The target is a DUF1488 domain-containing protein from Burkholderiaceae.

Target sequence: MQIMFPNEAPEYSGPDLTLAFPAMIDGERVECTITAAALEDHFGAASPRAEDMLNAFDHHRDRIEACARRLLSETRAQCLVLRSGYVRFVQAHGNAS

Starting antibody Fv, with VH and VL each numbered sequentially: VH: QVQLQESGAEVMKPGASVKISCKATGYSSTSYQLEWMKQRPGGGLEYIGEINIKSGFAYYNEKFKGKATFTADTSSNTAYMQLSSLTSEDSAVYYCAREYGDDYYWGQGTTLTVSS VL: DIELTQSPATLSVTPGDSVSLSCRASQSVAIPLHWYQQKSHEPPRLLIKYVSQSLSGIPSRFSGSGSGTDFTLSINSVETEDFGMYFCGQDLSLPITFGGGTKLEIK

All structures and binding effects described here are predicted by computation, not measured in a laboratory.

## Design 1: VL D91->S

In CDR-L3, D91 packs against target R83 and forms a salt bridge with it. Can a small, neutral serine stand in?

The swap brings a predicted loss, so the starting design remains the current lead. No reliable binding pose emerges, possibly because serine cannot balance the arginine's charge.

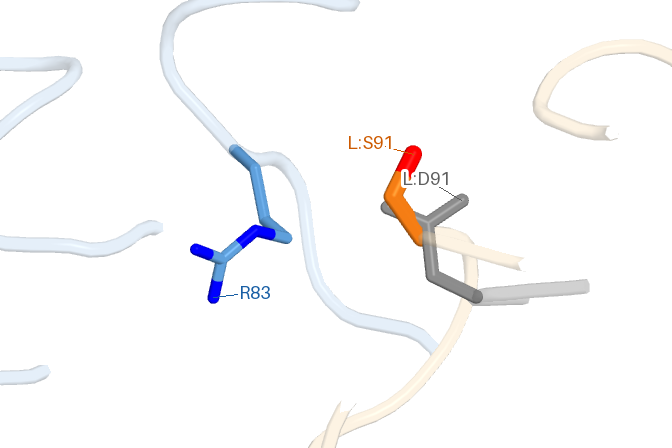
VL D91->S near target R83, with the old side chain gray, the new one orange and target residues blue. Here and below, any dashes link polar atoms that lie close in one sampled model; the discussion ignores those that don't recur across predictions.

## Design 2: VL P32->T

P32 in CDR-L1 rests against L71 on a target helix. What does threonine do here?

It gives a predicted loss and is dropped. The model cannot place this variant with confidence. Proline's compact, rigid ring may both fit L71 and shape the loop.

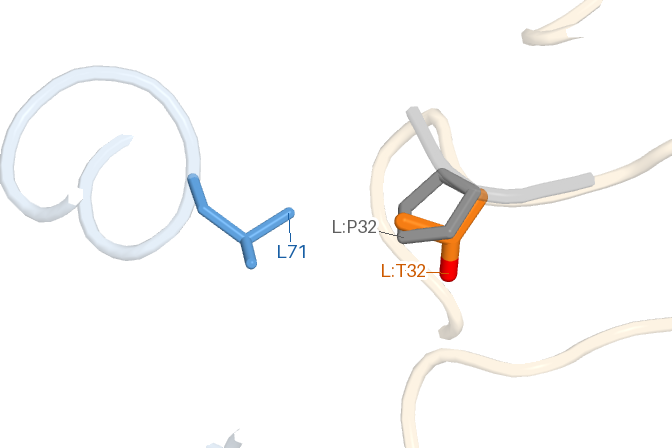
VL P32->T, overlaid on the earlier pose, with target L71.

## Design 3: VH F57->D

The ring of F57 in CDR-H2 lies against target P15. How does aspartate compare?

A loss is predicted, and F57 stays. The pose becomes uncertain; a short, charged side chain is probably a poor replacement for nonpolar packing.

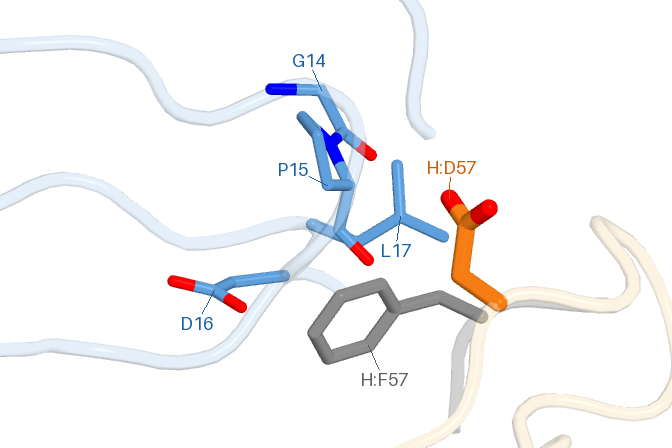
VH F57->D, overlaid on the earlier pose, with target G14, P15, D16 and L17.

## Design 4: VL S93->Q

S93 in CDR-L3 only grazes C79 on a target strand. What follows from a longer polar side chain?

A large predicted gain makes this the current lead. Q93 packs against C79 and hydrogen-bonds to its backbone, while VL I31 picks up target L71. Glutamine apparently spans a gap that serine cannot.

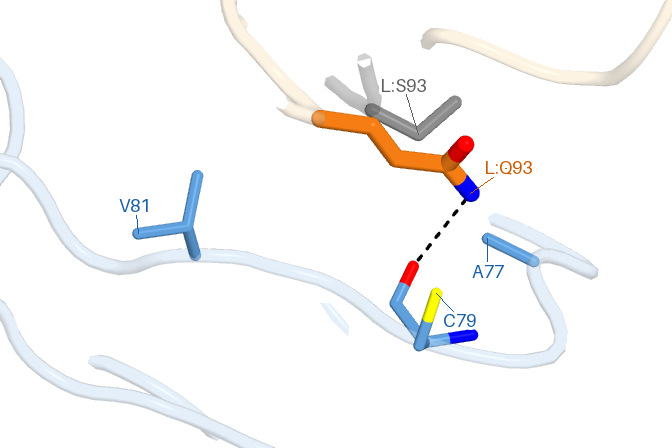
VL S93->Q with target A77, C79 and V81.

## Design 5: VL Q53->T

Q53 in CDR-L2 leans on target F89. What happens with the shorter threonine?

The result is a predicted gain, and T53 joins the current lead. It only brushes target F89 and H93, so the contacts do not explain the improvement.

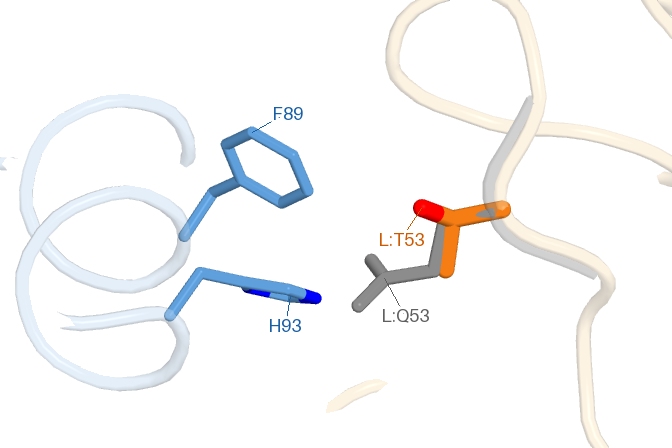
VL Q53->T with target F89 and H93.

## Design 6: VL L92->G

L92 in CDR-L3 packs against target L71 and L80, and shares a backbone-to-backbone hydrogen bond with target V81. Does its side chain matter?

Removing it causes a large predicted loss, so leucine stays. The backbone bond survives, but the packing goes, as do the contacts of VL S28 with target T75. Leucine likely fills a hydrophobic hollow and steadies the neighboring loop.

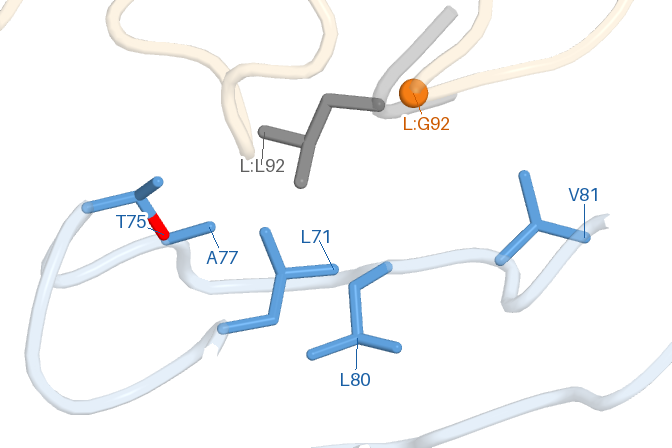
VL L92->G with target L71, T75, A77, L80 and V81.

## Design 7: VH E50->L

E50 in CDR-H2 forms a salt bridge with target R83. Can leucine take its place?

The predicted loss is large, and the swap is discarded. No dependable pose is found. Leucine is similar in size but uncharged, which suggests that R83 needs this acidic partner.

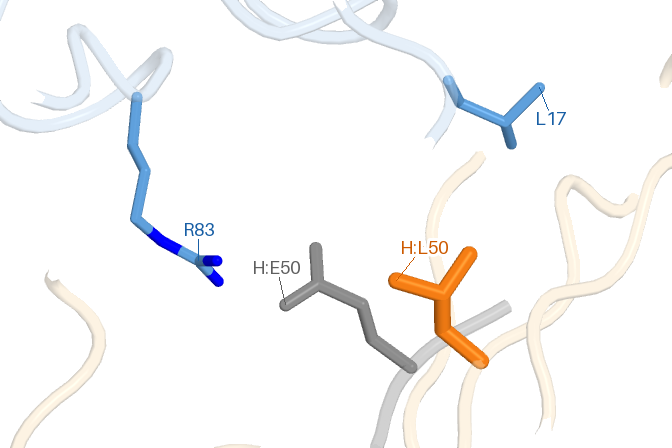
VH E50->L with target L17 and R83.

## Design 8: VL Y50->V

Y50 in CDR-L2 packs against target Y86 and F89 and hydrogen-bonds to the backbone of G85 and Y86. How does valine fare?

Valine produces a large predicted loss, leaving the current lead unchanged. The model settles on no clear pose, plausibly because valine has neither the ring nor the hydroxyl to engage this helix.

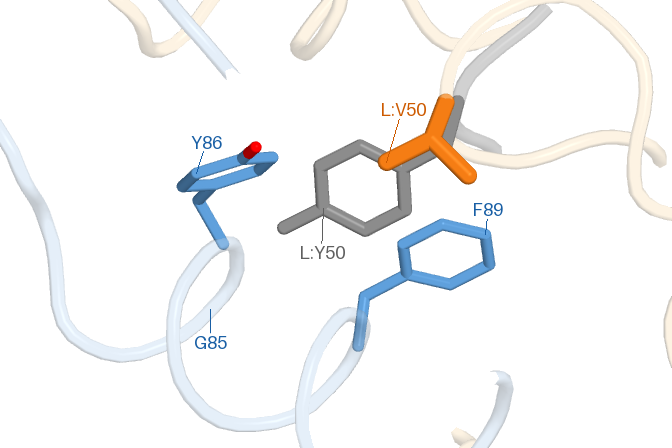
VL Y50->V with target G85, Y86 and F89.

## Design 9: VH E35->W

E35 in CDR-H1 also makes a salt bridge to target R83. What if tryptophan faces the arginine instead?

With a large predicted loss, this design is set aside. W35 hardly contacts R83. Both the missing charge and the added bulk could contribute.

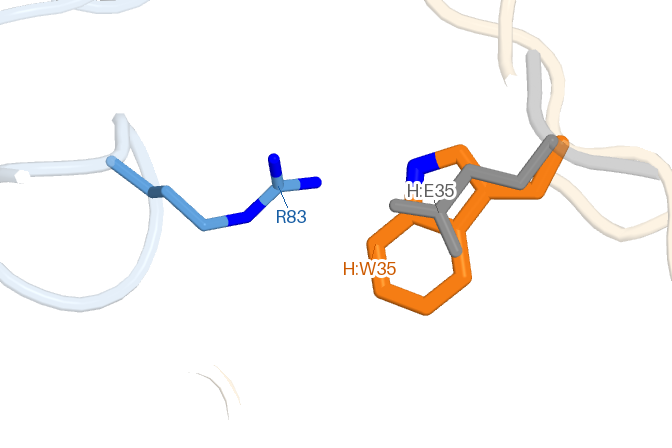
VH E35->W with target R83.

## Design 10: VL L94->N

L94 in CDR-L3 makes only glancing contact with target V81 and R83. What changes with asparagine?

This swap yields a predicted gain and enters the current lead. N94 hydrogen-bonds to R83, and VL I96 now packs against that arginine too. A polar amide seems to suit this charged neighborhood better than a loosely placed leucine.

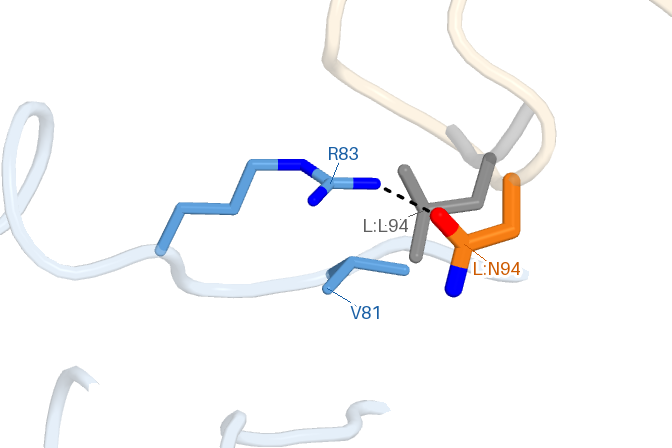
VL L94->N with target V81 and R83.

## Design 11: VH Y104->E

Y104 in CDR-H3 has no lasting contact with the target. Does a negative charge here make a difference?

Predicted binding is essentially unchanged, and Y104 is kept. Glutamate makes no lasting contact either, which probably explains the indifference.

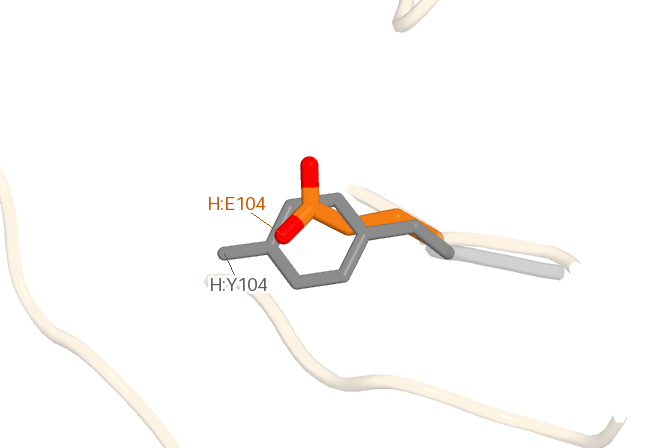
VH Y104->E, with no target residue near enough to show.

## Design 12: VL D91->E

In the current lead, D91 packs against target R83 and hydrogen-bonds to it through its own backbone. What does a longer acid do?

The prediction stays about level, so D91 remains. E91 keeps the packing but not the hydrogen bond, and VL I31 loses target F89. Taken with the serine result, this suggests that charge matters more than exact length.

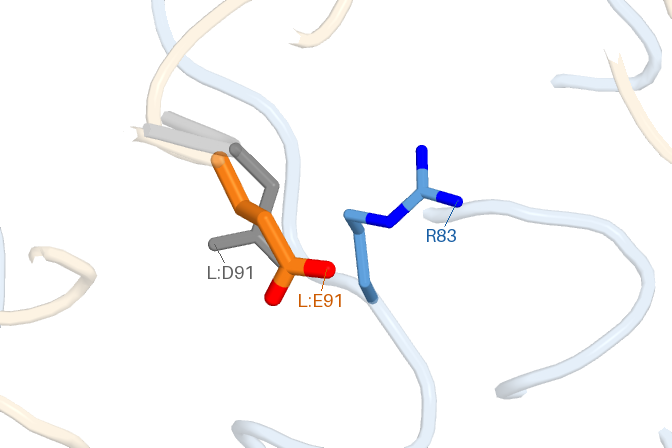
VL D91->E with target R83.

## Design 13: VH I53->L

I53 in CDR-H2 makes no steady contact with the target. Does its isomer leucine behave differently?

Neither gain nor loss is predicted, and the current lead stands. L53 also stays clear of the target, so its different branching likely matters little.

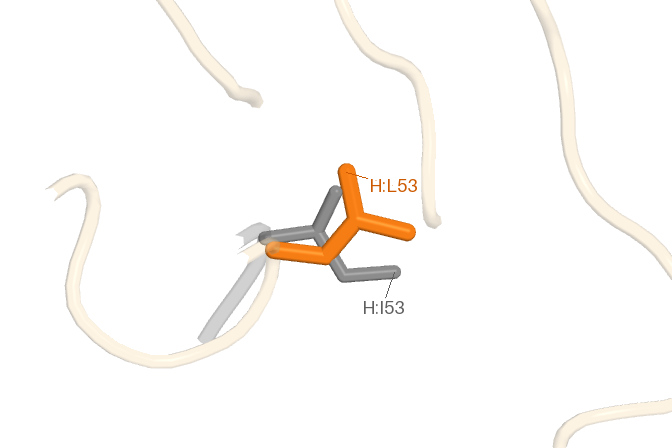
VH I53->L, with no target residue in range.

## Design 14: VL I31->W

I31 in CDR-L1 nestles among target L71, E74, Y86 and F89. How does a large aromatic ring do on this helical surface?

A large predicted loss rules it out. W31 keeps E74, Y86 and F89 but trades L71 for R70. The ring may be too bulky to sit where isoleucine does.

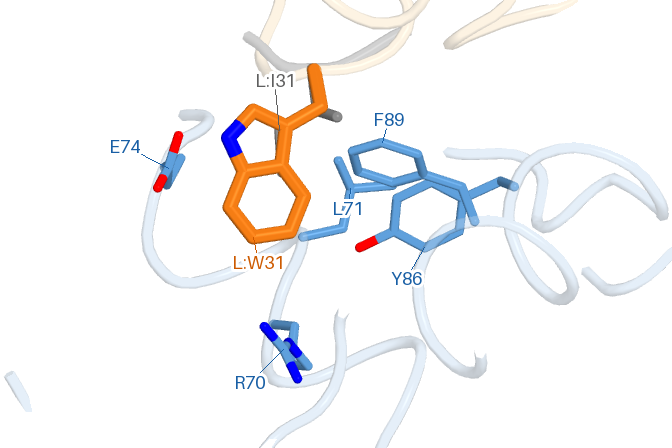
VL I31->W with target R70, L71, E74, Y86 and F89.

## Design 15: VL V29->Q

V29 in CDR-L1 just skims target T75. What is the effect of glutamine's longer reach?

It leads to a large predicted loss, and V29 is retained. Q29 hydrogen-bonds to the backbone of target R76 and packs against R76 and A77, while VL T53 and L92 add packing. However, VL S28 loses its hydrogen bonds to T75, and VL A30 leaves target E74. The new contacts seem to pull CDR-L1 out of place.

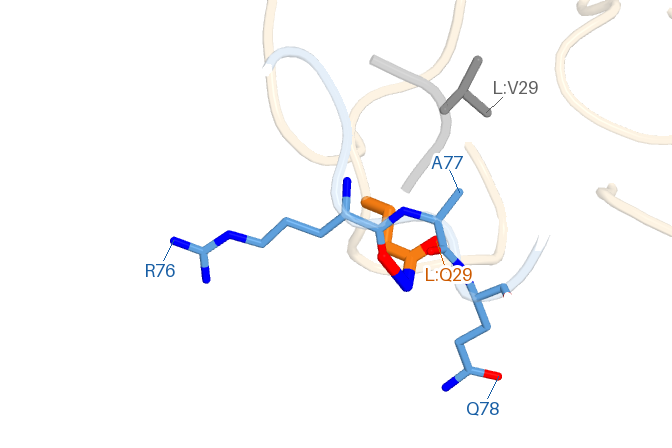
VL V29->Q, with the old binder overlaid on the new pose, beside target R76, A77 and Q78.

## Design 16: VH F57->W

F57 now sits against target L17 and P48. How does a bigger aromatic compare?

Tryptophan comes with a predicted loss and is not adopted. It touches the same two residues, so the contacts offer no clear reason. Since aspartate also loses, the site may favor a nonpolar ring of phenylalanine's size.

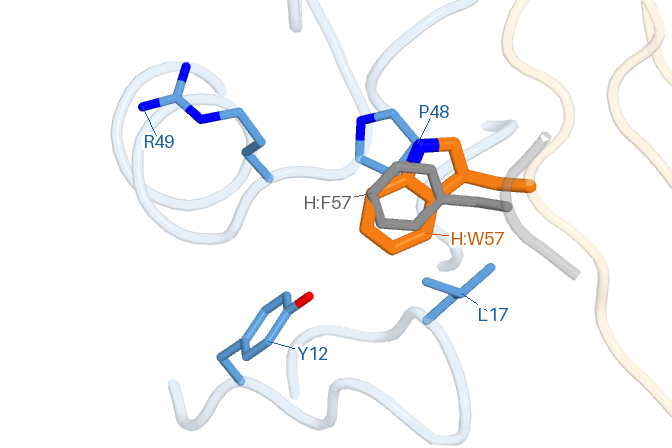
VH F57->W with target Y12, L17, P48 and R49.

## Design 17: VL P32->K

P32 still packs against target L71. What about a long, positively charged lysine?

The model predicts a large loss, so proline stays. K32 keeps L71, adds target Y86 and hydrogen-bonds to the backbone of target V81. Nearby, VL A30 shifts from E74 to L71, VL S28 loses its backbone bond to T75, and VL I31 gives up F89 as VL T53 gains it. As with threonine, removing proline may unsettle the loop.

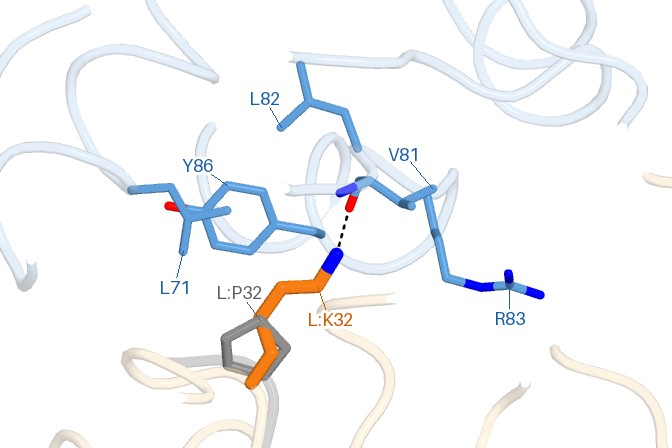
VL P32->K with target L71, V81, L82, R83 and Y86.

## Design 18: VL L92->K

L92 lies against target L71 and L80, with its backbone bonded to target V81. Can lysine do the same job?

Here the outcome is a large predicted loss, and the swap is rejected. K92 keeps those contacts, adds target A77 and hydrogen-bonds to the backbone of target C79, while VL Q93 loses its own bond there. Lysine may displace Q93 and put charge in a hydrophobic spot. Along with the glycine result, this points to a need for nonpolar bulk.

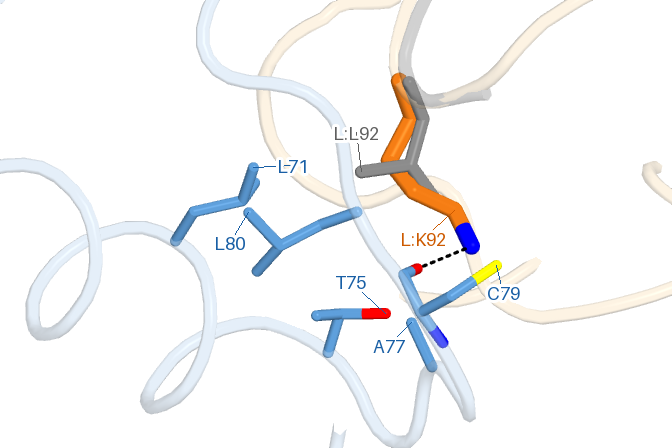
VL L92->K with target L71, T75, A77, C79 and L80.

## The overall best design

Design 10 is the best, combining VL S93->Q, Q53->T and L94->N for a large predicted gain over the start, with a confidently modelled interface.

Final sequence: VH: QVQLQESGAEVMKPGASVKISCKATGYSSTSYQLEWMKQRPGGGLEYIGEINIKSGFAYYNEKFKGKATFTADTSSNTAYMQLSSLTSEDSAVYYCAREYGDDYYWGQGTTLTVSS VL: DIELTQSPATLSVTPGDSVSLSCRASQSVAIPLHWYQQKSHEPPRLLIKYVSTSLSGIPSRFSGSGSGTDFTLSINSVETEDFGMYFCGQDLQNPITFGGGTKLEIK

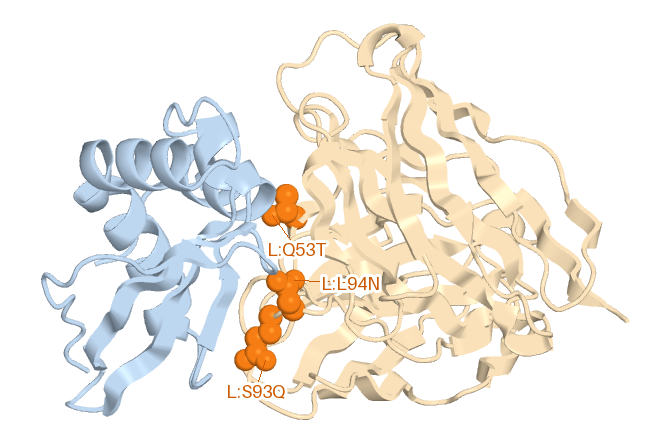
The final complex, with the target pale blue, the binder pale orange and the changed side chains as orange spheres.

## What this target wants

Around target R83, the predictions favor acids at VH 35, VH 50 and VL 91, with a hydrogen-bonding asparagine at VL 94. VH E99 supplies another salt bridge, to target R88, though no swap tests it.

On the surface formed by target L71, L80, Y86 and F89, they favor closely fitted side chains: VL I31, P32, Y50 and L92. Glutamine at VL 93 reaches the target strand's backbone, threonine is preferred at VL 53, and phenylalanine at VH 57 covers target L17 and P48.

The predictions argue against removing the acids near R83, shrinking VL Y50 or L92, placing tryptophan at VL 31 or VH 57, and putting lysine beside target L71. Extra contacts are no guarantee of a predicted gain, especially when they cost VL S28 its hold on target T75 or VL Q93 its bond to target C79.